Interviewer: The target is the bacterial protein GatB/Yqey, and the binder is an 86-residue minibinder.

Target sequence: MSLKAKLVEDMKTAMKAGEKDRLGVIRLVQADIKRREVDERIEADDAVVLAILEKAVKQRKDSISQFEAAAREDLAAIERYELSVIQAYLPAQMSTAEVEAAVVASIAESGATGPQDMGKVMAVLKPKVAGRADMGALSGLVKAKLAG

Starting design: MSRRGRGLSEEQREELREAAREASREVDALMGEMRERAARGEVDYSRRREILDEAQALLLAAFAGEEDMTVSELRERLRRILRGLR

Predicted complex (target, then binder):
């Protein structure tokens, strides 16, 4: 079953069960998928859906950080709930330690020695983390490690 | 055969799609501003978020061709929804 089909099935389940908050999050993801499909004239496959889900995760994490920094735990809690619904569609997320280990291993495996080798590292790293880590955070970490 | 609608021509639908895309970017900017103000305690986050989500739902329906309307009608409906931010 594709991720798009699973989202449709879960939307129906949440609607039937009266799970209004969960339904709202699912519909926001479906809206982003539909917007991408219409704008690019494609049918979204799992790779496209995963990219959309990863972006949605990043947006929630950014909001959580913003609200935590402002001591607004009440608002952060709302964002954490939505994050949890979205993350259920992603593969099990890698821990910080697992991400760092994968980055270090990928640098070694690629033979990279400096920032000019970023592309080589990412080519090795991307398959290892596929949907389990934030790609923007990964590229930043790789860049930092290669510089240092 | 499947793309024929009695209410809008393809040219009108494209015009509607462009208007909806532009308005969606504006609503996204309002959402960002709302989050910043809510973090400072200046506005009610939950109420304003509901209003902006309703606006985005309208804009998606127009963008995706799920509901036929004129650009003028879209703008009037959007203005009505966003009035709740005042």

How does this design sit?

Designer: Two binder helices lie against a mostly helical surface. At one end, the binder's Arg35, Ala39 and Tyr45 gather around the target's Phe67. At the other, its Leu60, Phe63 and Ala64 cover the target's stretch from Ala31 to Asp39. Binder Arg21 and Arg49 add salt bridges. All the structures and effects we discuss are computed predictions, judged at the interface, and none is measured.

Interviewer: The first step is G41D+Y45A. What do those binder residues touch?

Designer: Gly41, in a loop, grazes the target's Arg72. Tyr45, on the second helix, rests against target Phe67, Leu75 and Ile78 and hydrogen-bonds to Glu79. The pair scores below the starting design, with no reliable pose. Losing the ring and hydroxyl could explain that, but so could stiffening the loop.

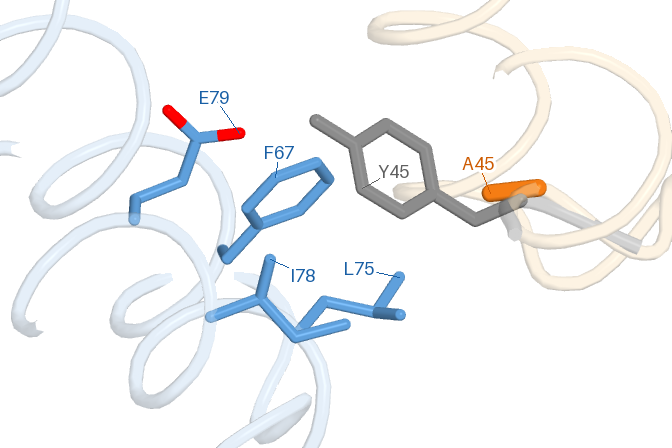
Y45A laid onto the earlier pose near target Phe67, Leu75, Ile78 and Glu79, with the old side chain gray, the new one orange and target residues blue. Throughout, dashed lines are the polar contacts of just the one model drawn; the description keeps to bonds found in a majority of the models.

Interviewer: What about Y45W alone?

Designer: This trades the tyrosine in that same cluster for a larger aromatic. The modelled interaction gets weaker, and the placement is uncertain. Tryptophan may be too bulky here, and it lacks the hydroxyl that reaches target Glu79.

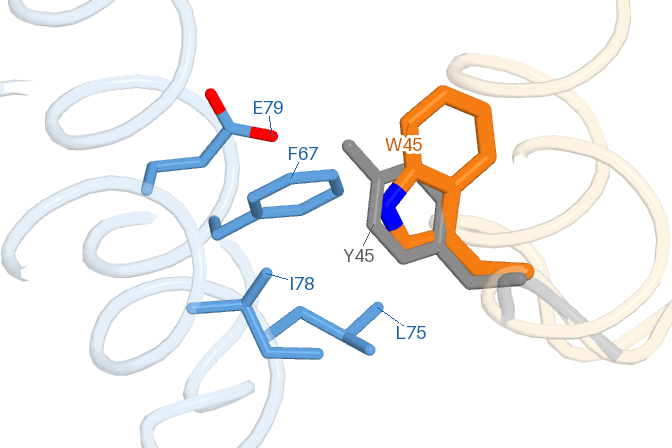
Y45W laid onto the earlier pose, with target Phe67, Leu75, Ile78 and Glu79.

Interviewer: And Y45Q+L60G?

Designer: Along with Tyr45, this replaces binder Leu60, which leans on the target's Ala31 and Lys34. The calculation disfavors it and finds no convincing arrangement. Glutamine can hydrogen-bond but has no ring, while glycine removes packing and tends to loosen a helix. Either could be responsible.

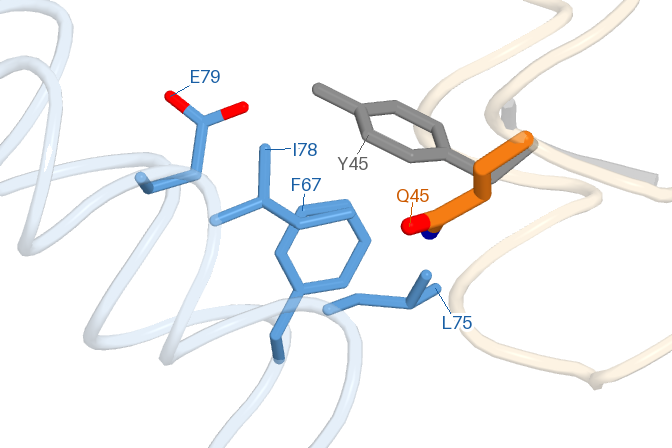
Y45Q laid onto the earlier pose beside target Phe67, Leu75, Ile78 and Glu79.

Interviewer: What happens with E36A+A39G, on the binder's first helix?

Designer: Glu36 only brushes target Gln66, while Ala39 sits against Phe67. The result is a poorer predicted binder with no dependable pose. I suspect the lost methyl group and the more flexible helix, though the two changes aren't separated.

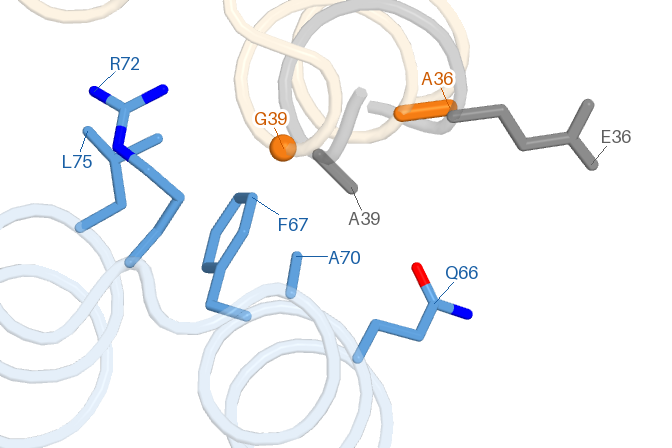
A39G and E36A near target Gln66, Phe67, Ala70, Arg72 and Leu75.

Interviewer: How does F63E fare?

Designer: The binder's Phe63 lies across target Arg35, Val38 and Asp39. With glutamate, the modelled interaction weakens and the pose is unresolved. An acid might pair with that arginine, but it also gives up nonpolar cover and brings negative charge toward Asp39, which probably costs more.

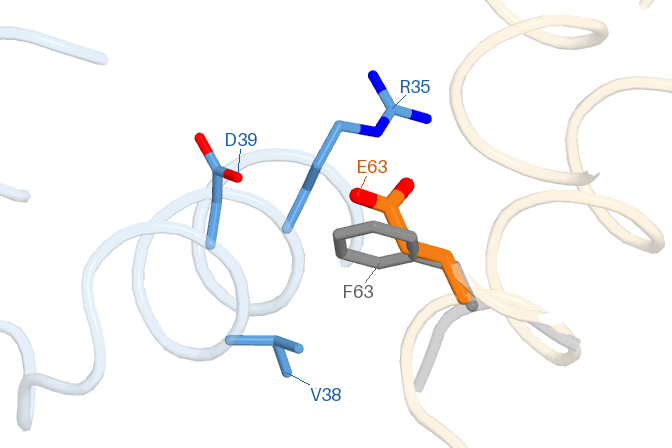
F63E laid onto the earlier pose, with target Arg35, Val38 and Asp39.

Interviewer: And L60Y?

Designer: Leu60 is the binder's contact with target Ala31 and Lys34. Tyrosine there scores below the starting design, with no trustworthy placement. A long, rigid ring may fit poorly where the helices come close.

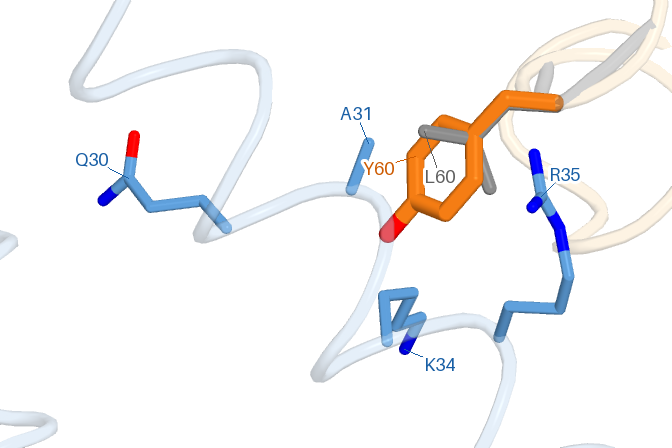
L60Y laid onto the earlier pose beside target Gln30, Ala31, Lys34 and Arg35.

Interviewer: What does R21H+A39E do?

Designer: It replaces binder Arg21, salt-bridged to target Asp39, and binder Ala39, which touches target Phe67. The pair is disfavored by the calculation, and no clear pose emerges. Histidine is shorter and mostly uncharged, and glutamate puts a charge by an aromatic ring, but I can't apportion the loss. The starting design remains the best design so far.

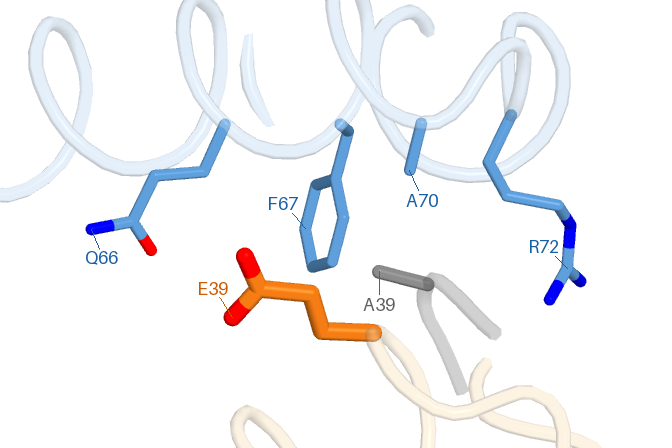
A39E with target Gln66, Phe67, Ala70 and Arg72.

Interviewer: Next is R35T, on the binder.

Designer: That arginine hydrogen-bonds to target Ser63 and lies against Phe67. The modelled interaction gets stronger, making this the best design so far. Threonine nestles against target Ser63, Gln66 and Phe67, and binder Ala38 also reaches Phe67. Binder Arg49 loses its bridge to target Glu79 but escapes the like-charged Arg60. In this pose, a compact side chain may let the helix settle more snugly.

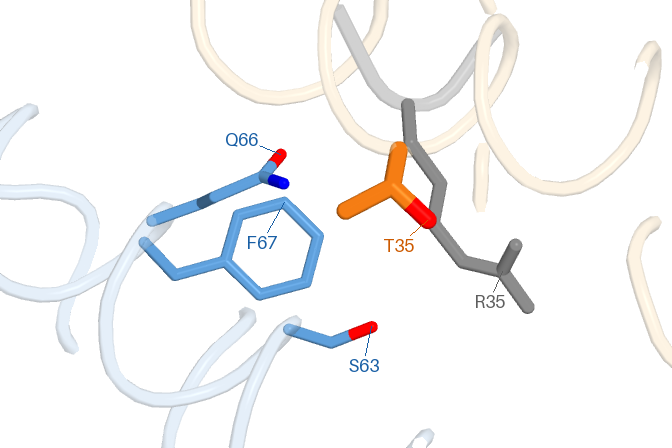
R35T beside target Ser63, Gln66 and Phe67.

Interviewer: With Thr35 carried forward, what about G41Q?

Designer: The binder's loop glycine makes only glancing contact with target Arg72. The variant scores far below the best design so far and has no credible pose. So small a contact doesn't explain that. Glycine may allow a backbone turn that other residues resist, which would also fit the earlier aspartate.

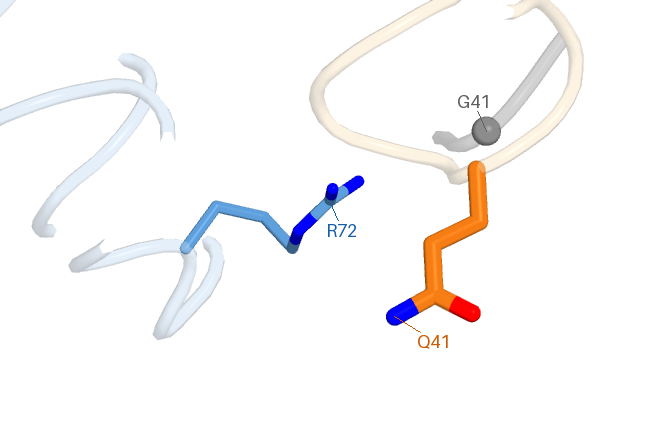
G41Q near target Arg72.

Interviewer: And Y45G?

Designer: Binder Tyr45 now touches target Phe67, Leu75 and Glu79, still hydrogen-bonding to the last. Without it, the modelled interaction is much weaker and the placement unreliable. Together with the other replacements here, this suggests the site wants tyrosine's combination of ring size and hydroxyl.

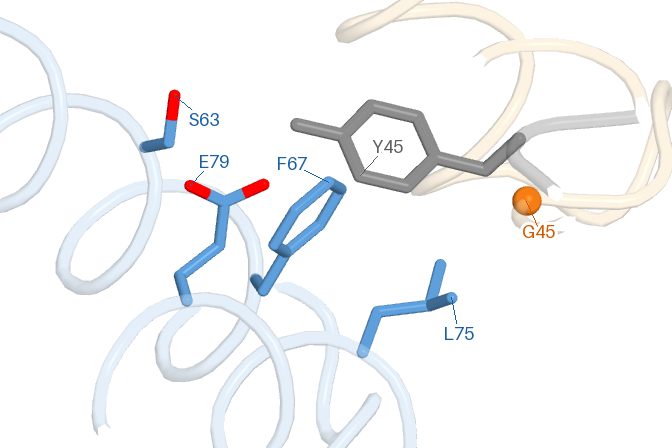
Y45G with target Ser63, Phe67, Leu75 and Glu79.

Interviewer: What comes of R21V?

Designer: It removes the binder arginine that pairs with target Asp39. The design scores about the same, so Arg21 stays. Valine rests against target Arg35 and Val38, while binder Arg25 takes over the bridge to Asp39. A neighboring charge can apparently stand in for the lost one.

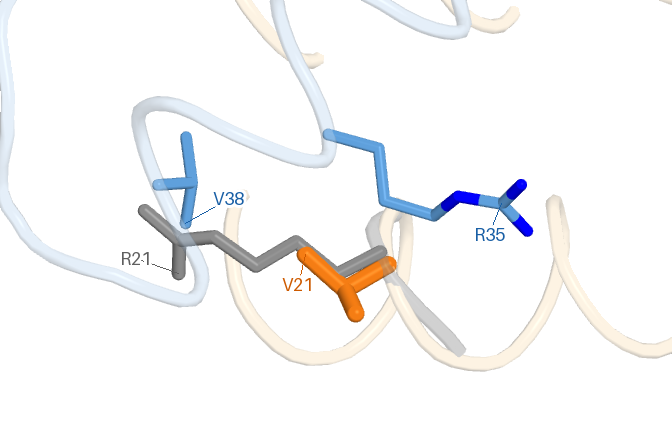
R21V near target Arg35 and Val38, with the old binder laid onto the new pose.

Interviewer: How about T35R+D53E?

Designer: Binder Thr35 contacts target Ser63, Gln66 and Phe67, and Asp53, on the second helix, forms a salt bridge with target Arg27. This is a far poorer predicted binder, without a settled pose. Undoing the threonine's gain may contribute, and the longer acid may sit badly despite keeping its charge.

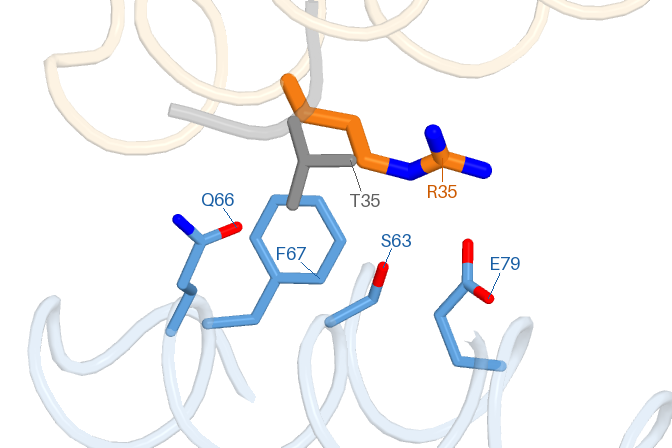
T35R with target Ser63, Gln66, Phe67 and Glu79.

Interviewer: And D53S by itself?

Designer: That gives up the binder's bridge to target Arg27. The predicted interaction is essentially unchanged, and the change isn't kept. Serine just skims target Arg27 and Leu28, while binder Arg49 picks up Val25. The bridge seems to be dispensable.

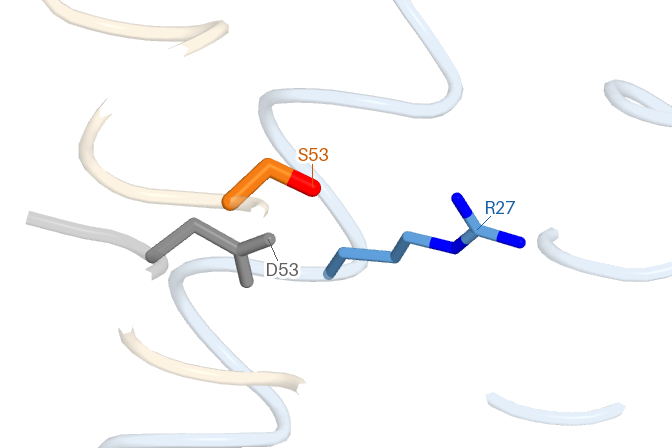
D53S beside target Arg27.

Interviewer: What happens with R49E+L60F?

Designer: Here binder Arg49 bridges to target Asp21 and Glu82 and lies along Gly24 and Leu28, while Leu60 touches target Lys34. The calculation disfavors the pair and leaves the pose in doubt. An acid facing acids probably repels, and phenylalanine may share tyrosine's difficulty at position 60. Neither change is isolated.

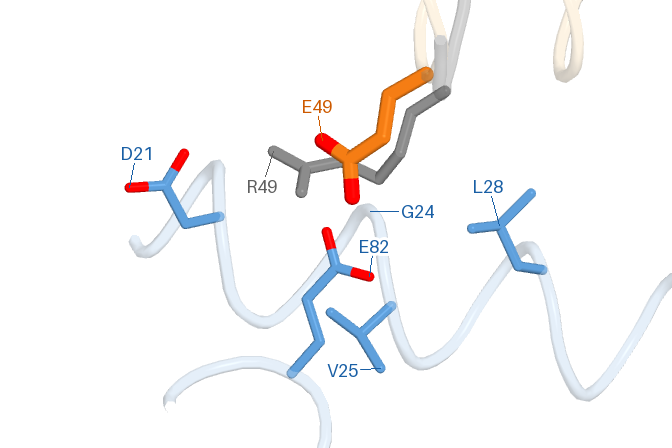
R49E among target Asp21, Gly24, Val25, Leu28 and Glu82.

Interviewer: What about T35R+A64E?

Designer: Binder Thr35 is still against target Ser63, Gln66 and Phe67, and Ala64 hardly reaches Val38. The modelled interaction gets much stronger, and this becomes the best design so far. The pose shifts. Glu64 forms a salt bridge with target Lys34, and the restored arginine now bridges to target Glu79 and Glu82 while touching Phe67, despite nearby Arg60.

This sequence differs from the start only by A64E, so that change accounts for the gain over the start. It plausibly favors a pose in which the arginine can reach those acids.

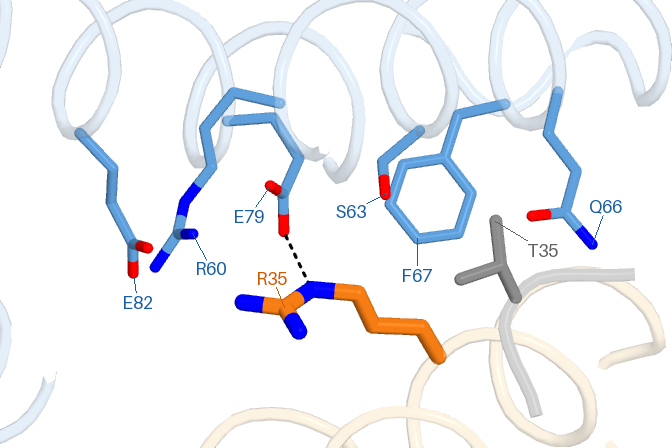
T35R with target Arg60, Ser63, Gln66, Phe67, Glu79 and Glu82.

Interviewer: From there, what does D53F+F63M do?

Designer: In the shifted pose, binder Asp53 only grazes target Gly24, and Phe63 rests on Lys34 and Val38. The pair gives a better predicted binder, and both changes are carried forward. Phe53 covers target Gly24, Val25 and Leu28, while Met63 fits along Ala31, Lys34 and Arg35. Covering that nonpolar patch and using a more flexible side chain could each help, and I can't credit either alone.

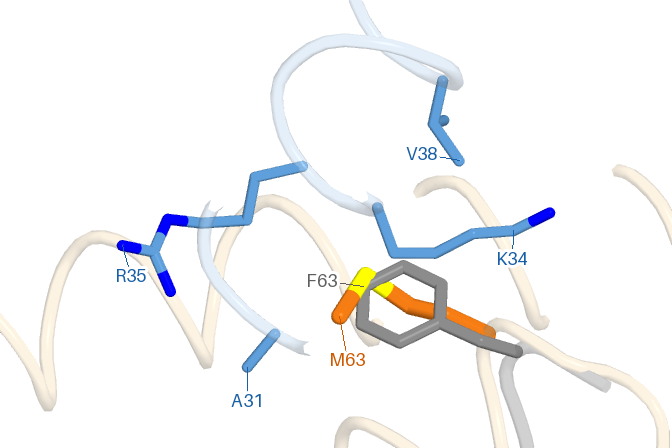
F63M beside target Ala31, Lys34, Arg35 and Val38.

Interviewer: And S24I+Q56Y?

Designer: Binder Ser24 touches and hydrogen-bonds to the target's Arg35, and Gln56 lies against Leu28. The variant scores far below the best design so far. Ile24 contacts target Ala31 and Arg35 without the hydrogen bond, and Tyr56 still meets Leu28. Binder Asp28 loses its bridge to target Arg35, and binder Arg25 and Asp28 each end up near a like charge. The added bulk, from either change, seems to upset the polar network.

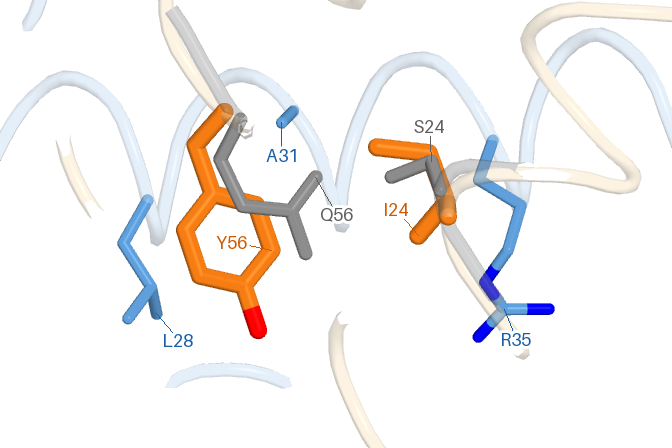
S24I and Q56Y with target Leu28, Ala31 and Arg35.

Interviewer: What about R35Y on the binder?

Designer: That arginine touches target Phe67 and bridges to Glu79 and Glu82, with Arg60 close by. The change is strongly disfavored by the calculation. Tyrosine lies against target Ser63, Phe67 and Glu79 but cannot form salt bridges. In the shifted pose, the positive charge appears to be worth more than aromatic contact.

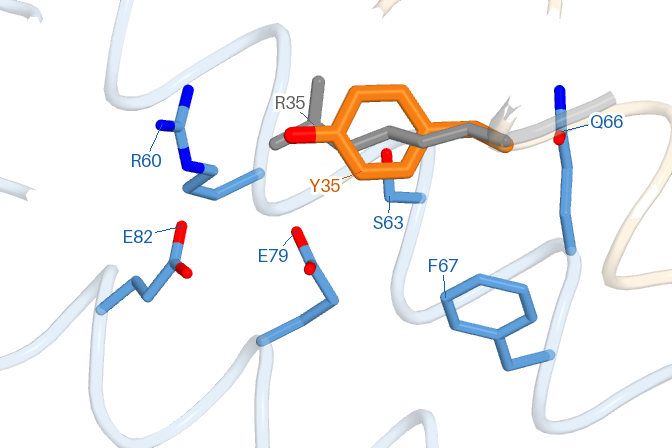
R35Y with target Arg60, Ser63, Gln66, Phe67, Glu79 and Glu82.

Interviewer: Which design comes out best overall?

Designer: The one carrying D53F+F63M+A64E, with position 35 back at its original arginine. It is a far better predicted binder than the start, and its modelled interface is confident.

Final sequence: MSRRGRGLSEEQREELREAAREASREVDALMGEMRERAARGEVDYSRRREILFEAQALLLAAMEGEEDMTVSELRERLRRILRGLR

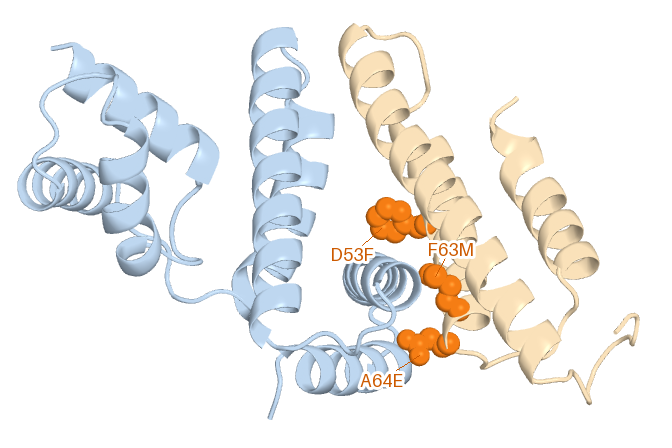
The whole final complex, with the target pale blue, the binder pale orange and side chains that differ from the start as orange spheres.

Interviewer: So what does this target want from a binder?

Designer: The predictions favor nonpolar contacts bordered by matched charges. Around target Phe67, they favor tyrosine at binder position 45, hydrogen-bonded to Glu79, with small Ala39 nearby and Gly41 in the loop. Target Glu79 and Glu82 suit arginines at binder positions 35 and 49, although position 35 depends on the pose: threonine scores above arginine before Glu64 is present.

Along the target's other contact helix, they favor glutamate at binder position 64 facing Lys34, leucine at 60, and phenylalanine at 53 together with methionine at 63. The target's Arg35 is met by binder Ser24 and Asp28, and its Asp39 by arginines, of which Arg21 looks replaceable.

The calculations argue against replacing Tyr45 or Gly41, putting tyrosine at 35 or 60, or putting an acid at 63. With less certainty, because those changes come in pairs, they also discourage an acid at 49, glycine or glutamate at 39, and extra bulk at 24 and 56.